The target is a bacterial protein containing a polymerase/histidinol phosphatase N-terminal domain. Its site combines a histidine-rich recess, several arginines and a hydrophobic patch, and the binder set against it was a helical minibinder of 66 residues.

Target sequence: MALDLHIHSTFSDGTMSPAEVVGLASRKRLTAIALTDHDTIDGFVPAQQAAAGLPLEVVAGLEFSVLHQGTSMHILGYLMDIGHSDLNRMLADLQKGRQERNAKILERLRALGVTIEEDELRQVSVTGQTGRPHIARLLLAKGAVGTMLQAFEKYLGRGGLAYASRPVPTAEDAIAVLRAAGGLCVMAHPQQMDPDLSRLPALLDILVPMGLDGLEAYYPTHSSKARRKIIAAAEHYGLVLTGGSDFHGDIRPGTTIAGGRNVHVPEELLRIMKDRAAAR

Starting binder: MDDDDDPLLKEMDSDFRQAYKENGKSKEGVKDVFFDFLLIGENLNEDLSDKVYKLYKRIMRELESQ

Predicted complex (target, then binder):
Amino acid sequence: MALDLHIHSTFSDGTMSPAEVVGLASRKRLTAIALTDHDTIDGFVPAQQAAAGLPLEVVAGLEFSVLHQGTSMHILGYLMDIGHSDLNRMLADLQKGRQERNAKILERLRALGVTIEEDELRQVSVTGQTGRPHIARLLLAKGAVGTMLQAFEKYLGRGGLAYASRPVPTAEDAIAVLRAAGGLCVMAHPQQMDPDLSRLPALLDILVPMGLDGLEAYYPTHSSKARRKIIAAAEHYGLVLTGGSDFHGDIRPGTTIAGGRNVHVPEELLRIMKDRAAAR
Amino acid sequence: MDDDDDPLLKEMDSDFRQAYKENGKSKEGVKDVFFDFLLIGENLNEDLSDKVYKLYKRIMRELESQ
Repeated sequence: MALDLHIHSTFSDGTMSPAEVVGLASRKRLTAIALTDHDTIDGFVPAQQAAAGLPLEVVAGLEFSVLHQGTSMHILGYLMDIGHSDLNRMLADLQKGRQERNAKILERLRALGVTIEEDELRQVSVTGQTGRPHIARLLLAKGAVGTMLQAFEKYLGRGGLAYASRPVPTAEDAIAVLRAAGGLCVMAHPQQMDPDLSRLPALLDILVPMGLDGLEAYYPTHSSKARRKIIAAAEHYGLVLTGGSDFHGDIRPGTTIAGGRNVHVPEELLRIMKDRAAAR
Repeated sequence: MDDDDDPLLKEMDSDFRQAYKENGKSKEGVKDVFFDFLLIGENLNEDLSDKVYKLYKRIMRELESQ
């Protein structure tokens, strides 16, 4: 019996709806899941409804893209009050920032002789979250480029003629809003930003005083050595552990939700997380 | 950090090559997989999405030269 606390749905960049994820988790006999969609919690209620009557707990979750001292990283949030006003305001602002960045790209394309209307962009996403890959598809469909690769090389990539950056919150701001909502703040997949984990103690010296609660230790690409280093750091700094598959649906061959031959996330981690959240 | 050392890009490299084999060893057969990988990169880190399209370019050049 296991958990999966790191899953993406169609509410961000996964290919399975919340209901499809719940169905898969139930067939795999997981005891709890969290949808941790990028910069949104909108998948939670649909997942919770789909799990009604199943021996499967759906935990509130999300994944913030943040910037910390010039470095990109992810902060996972768990167990927050999904009705919290500051949390919902921040999430709405992040979605507005995505929309404004897209509008800047479309404006620059128009100045270059390529017209894509905002309505066209909205129509290519089921959940409304859109970005440069969706604009690239429209460029291709309009014959402005011959391939998706050309779209990024000429227009949409960093240094391209229509490039515009998307603002992301600081780690401090993300941690503050999650704590205000009663949630736990967890550093996702530490190896992605720190492959040999040599910088982890220095990062934790800064992030723990801000309110970081945990580290994602159980993750598909973490070797046993990496996992042991993360666990040891969590013990030293008094942090909880989390884990999940980072499942995005059927995009990548051979990937699946946690369990079986994939990452194993111990059931007791969720109880430990809940105890920490309650003690705050 | 060199792109070749990025754990996520290594994983995507392996996954993409497998998808290429499973979809008829053709550019046409993997174009939706490429879109999905760009979407994953975009939501993780915009700079990473830029690296994903460069990864795709390198892989396809290697595979088409075989």

All structures and outcomes here were predicted by computer, and none was measured. In the starting model, the binder's second helix ran past target P133, F152 and I251, and the following loop reached target D13 and H38. Its third helix lay along target L149 and R158, while its first met target R252. Every change below is to the binder and was judged against the current lead, initially the starting design.

Round 1 made I40S/L44V. I40, in the second helix, had packed against target H248 and I251, while L44 in the loop touched target H74 and hydrogen-bonded to it through its backbone. The variant underperformed the lead by a wide margin in silico and had no reliable pose. Lost hydrophobic packing or a branched valine straining the loop could have been responsible, but the pair could not distinguish these.

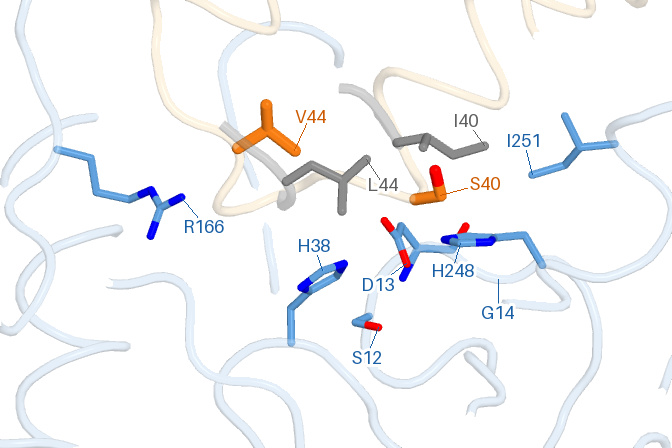
I40S/L44V near target D13, H38, H248 and I251, with old side chains in gray, new ones in orange and target residues in blue. Throughout, dashed lines are the polar contacts of just the one model drawn; a bond that most other predictions lack is treated as absent in the text.

Round 2 tried N43Q in the loop. N43 had hydrogen-bonded to target D13 and R98, rested against H38 and bonded to S65 through its backbone. In silico, the glutamine version underperformed, and its placement on the target was uncertain. The extra methylene may have put the amide out of register with its partners in this version of the binder.

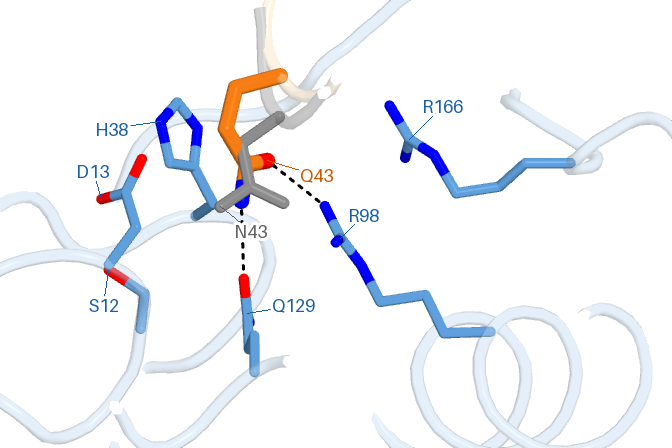
N43Q beside target D13, H38, R98 and Q129.

Round 3 took I40S alone, again replacing the side chain that lay against target H248 and I251. It badly underperformed in silico and yielded no trustworthy pose. This change was therefore enough to cause a loss like that of round 1, probably because a small polar serine cannot cover the surface that isoleucine did. The effect of L44V remained unknown.

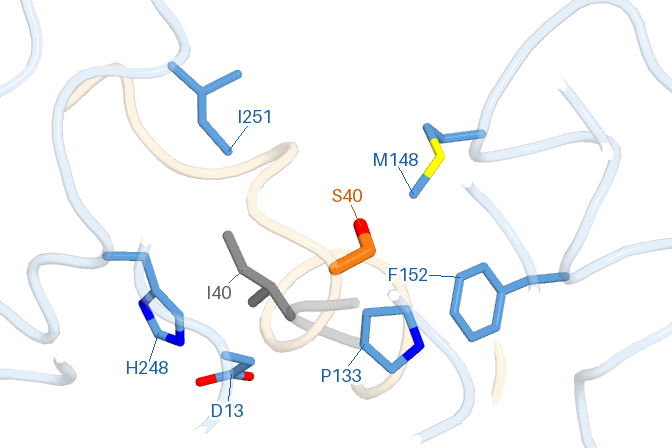
I40S with target D13, H248 and I251.

In round 4, E46D shortened an acid at the start of the third helix. E46 had formed a salt bridge with target R101 and a hydrogen bond to the backbone of R166. The variant greatly outperformed the lead in silico and replaced it. D46 now lay against target R158 and hydrogen-bonded to Y163, while binder L38 gained contact with target M148. The shorter acid may have let the helices seat better, outweighing the loss of salt bridges here and between binder D32 and target R137.

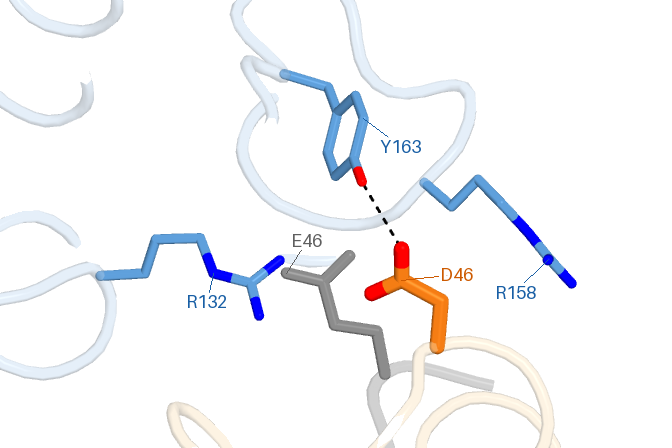
E46D among target R132, R158 and Y163, with the old binder laid onto the new pose.

Round 5 brought Y56L, farther along the third helix, where the tyrosine had leaned on target L149. Leucine outperformed it in silico and was carried forward. L56 had no lasting contact with the target, so local packing did not explain the gain. The first helix picked up contacts with target Q192, R252 and P253 as others with R158 lapsed, hinting at a shift in how the binder sat.

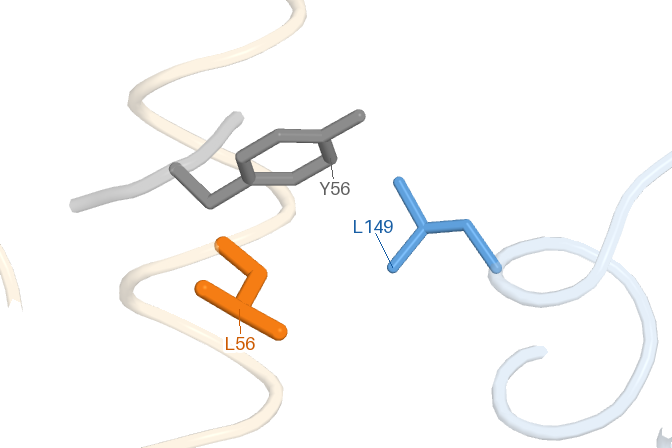
Y56L next to target L149.

Round 6 combined E42L/D47W. E42, at the end of the second helix, had formed salt bridges with target R101 and R132, hydrogen-bonded to the R132 backbone and packed on G131 and P133. D47 had only grazed target R158. Together the changes underperformed severely in silico, leaving no dependable pose. Leucine cannot pair with arginines, which made E42L the likelier cause, although the bulky tryptophan could also have contributed.

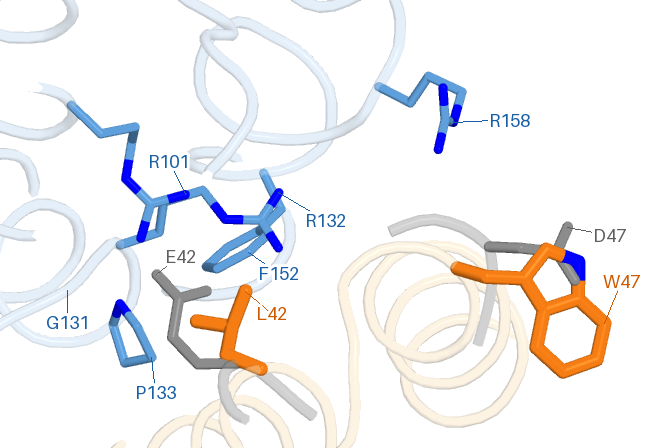
E42L/D47W with target R101, R132, P133 and R158.

Round 7 paired E42Y/K57I, replacing the same glutamate and a third-helix lysine that had touched target L149 and formed a salt bridge with E153. This variant also fell far short, underperforming in silico with no settled position on the target. Tyrosine can hydrogen-bond but lacks the charge to match target R101 and R132. Suspicion again fell on losing E42, though it was never changed alone.

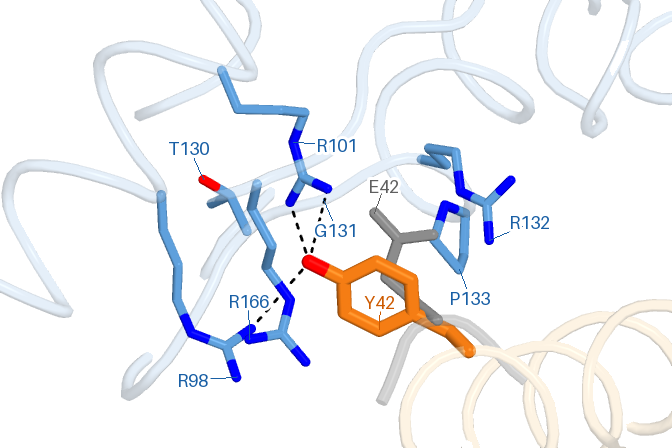
E42Y facing target R98, R101, R132 and R166.

Round 8 made K57L, replacing only the lysine that met target L149 and E153. It roughly matched the lead in silico and was not kept. L57 still packed on target L149, so the salt bridge appeared dispensable. That pointed further toward E42Y as the trouble in round 7, with the caveat that isoleucine suits a helix less well than leucine.

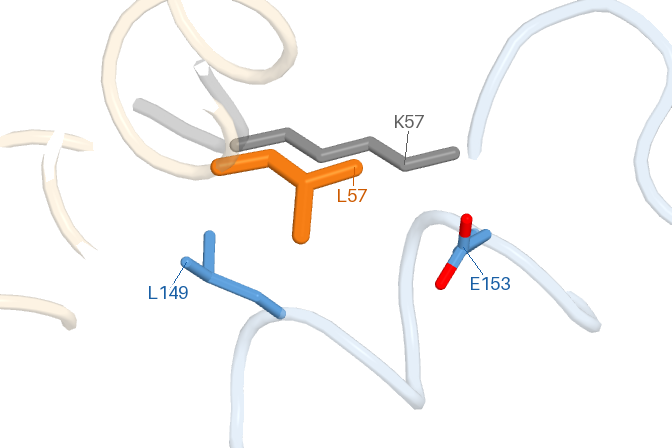
K57L beside target L149 and E153.

The changes in round 9 were L39N/L56V. L39, in the second helix, had packed on target D13 and P133, whereas L56 had no steady partner. The pair heavily underperformed the lead in silico. N39 only brushed target S12, D13, P133 and H134, and V56 scarcely reached L149. Losing leucine's fit against the proline ring was a plausible cause, but both new residues also favor helices less than leucine does, and neither was tested separately.

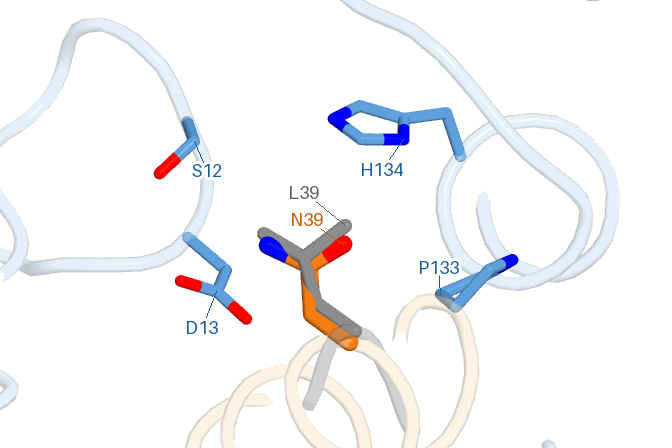
L39N near target S12, D13, P133 and H134.

Round 10 made N43Q/Y53W. N43 still hydrogen-bonded to target D13 and R98, and Y53 in the third helix lay across target L149, F152 and E153. The combination outperformed the lead in silico, and both changes were adopted. Q43 kept the bond to target R98 and packed on D13 and H38, while W53 covered F152, E153 and G157. The broader indole ring may have suited that surface. Since N43Q alone had hurt in round 2, it is tempting to credit the tryptophan, but the intervening E46D and Y56L might also have changed how glutamine fitted.

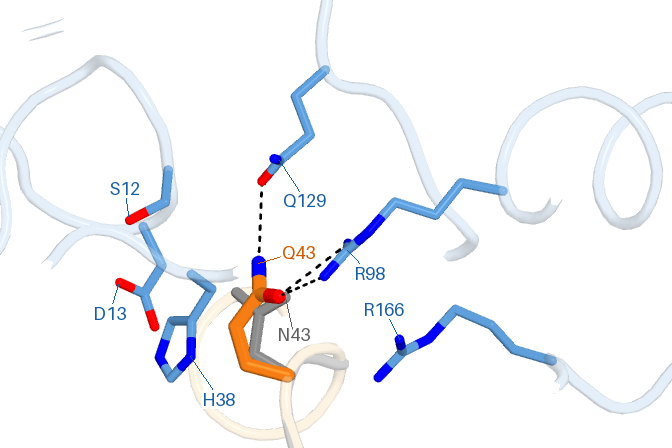
N43Q with target D13, H38, R98 and Q129.

Round 11 introduced K31E/F34L in the second helix. K31 had touched target L140, and F34 had rested on M148 and L149. Outperforming the lead in silico, this variant took its place. E31 contacted target L140, T147 and M148 and hydrogen-bonded to the M148 backbone, while L34 kept the phenylalanine's partners. Binder K27 also gained a bond to the backbone of target G146. A carboxylate can accept a backbone hydrogen bond as lysine's amine cannot, and the smaller leucine may have allowed a closer approach, but their contributions were not separated.

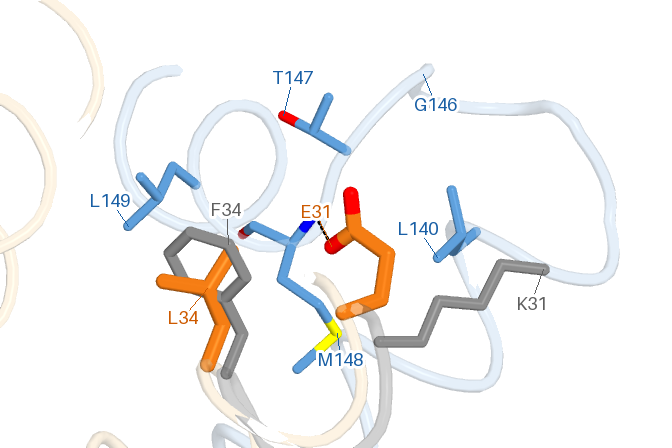
K31E/F34L along target L140, G146, T147, M148 and L149.

Round 12 tested D46W. The aspartate had been packing on target Y163 and S165, with hydrogen bonds to Y163 and the R166 backbone. Tryptophan underperformed it drastically in silico. W46 made only glancing contact with target R132, and binder F37 and I40 lost their contacts with target I251 and H248, respectively. Taken with round 4, this suggested a tight polar spot that suits a short acid better than a longer acid or a large ring.

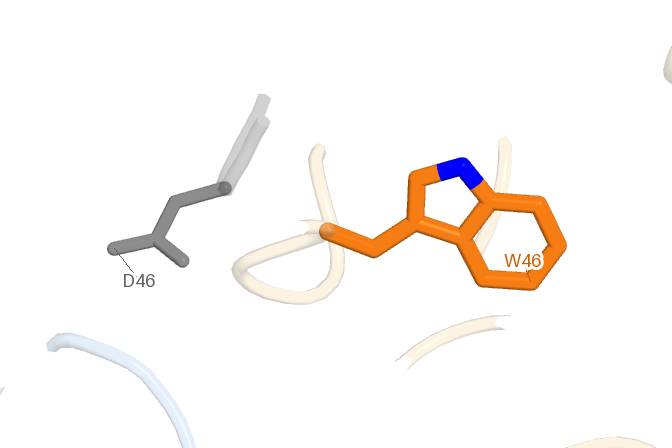
D46W, with the old binder laid onto the new pose.

Round 13 made M60Y, late in the third helix, where methionine had touched target L149. The two versions came out about level in silico, and methionine stayed. Y60 packed on the same leucine, so either side chain seemed able to cover this edge of the patch.

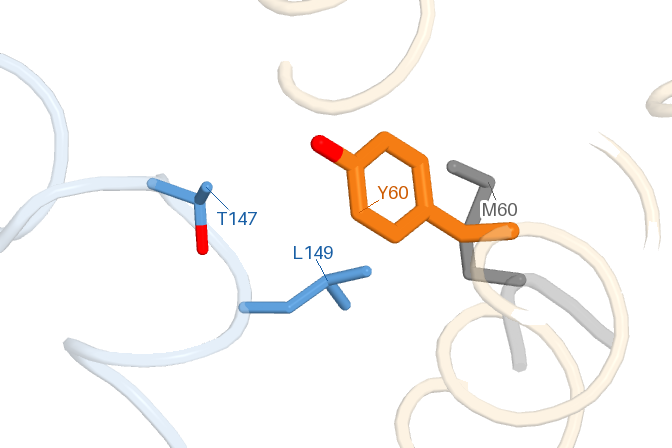
M60Y near target T147 and L149.

In round 14, D32G removed a second-helix side chain that formed a salt bridge with target R137. The variant neither outperformed nor underperformed appreciably in silico, and the lead was unchanged. G32 hardly reached the arginine, implying that this ion pair added little, perhaps because water competes for it.

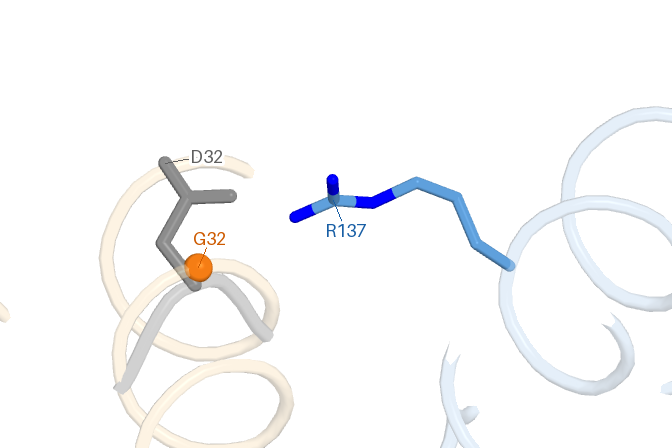
D32G opposite target R137.

Round 15 tried E11S in the first helix, where the glutamate had packed on target T221 and formed a salt bridge with R252. In silico it was essentially a tie, and E11 was retained. S11 held no steady target contact. Binder D15 also paired with target R252 in the lead, which may have made E11 redundant.

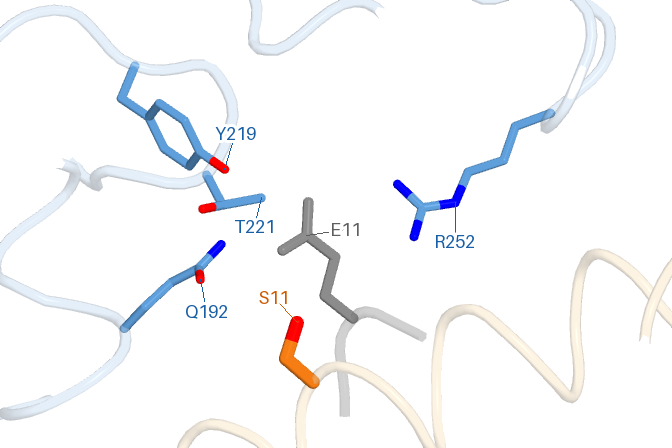
E11S with target Q192, Y219, T221 and R252.

The best design overall came from round 11 and carried K31E/F34L/N43Q/E46D/Y53W/Y56L. It far outperformed the starting binder in silico, and its interface was predicted with confidence.

Final binder: MDDDDDPLLKEMDSDFRQAYKENGKSKEGVEDVLFDFLLIGEQLNDDLSDKVWKLLKRIMRELESQ

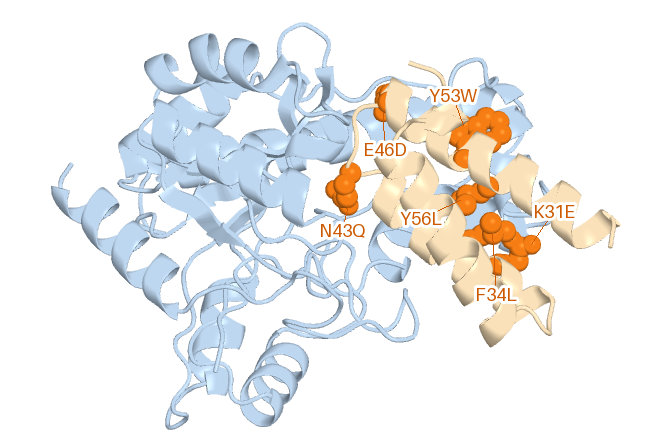
The final complex, with the target in pale blue, the binder in pale orange and side chains that differ from the start as orange spheres.

For this target, the predictions favor an interface centered on the binder's second helix and the turn into its third. The clearest preferences are a hydrophobic side chain such as isoleucine at binder position 40, against target H248 and I251, and a short aspartate at 46, near target Y163 and R166. Paired changes also support glutamate at 42, between target R101 and R132, and leucine at 39, against target P133. Binder F35 and L38 add packing around that proline but were never varied.

Around this core, the models favor leucine at 56, E31 together with L34 beside target M148, and Q43 together with W53, reaching target R98 and F152 respectively. They argue against serine at 40, bulk at 46 and assuming that Q43 helps alone, and they counsel caution over removing the charge at 42 or making 39 polar. The salt bridges from binder positions 11, 32 and 57 were each expendable on their own in the predictions, and position 60 accepted methionine or tyrosine, so these are the places with the most room to vary.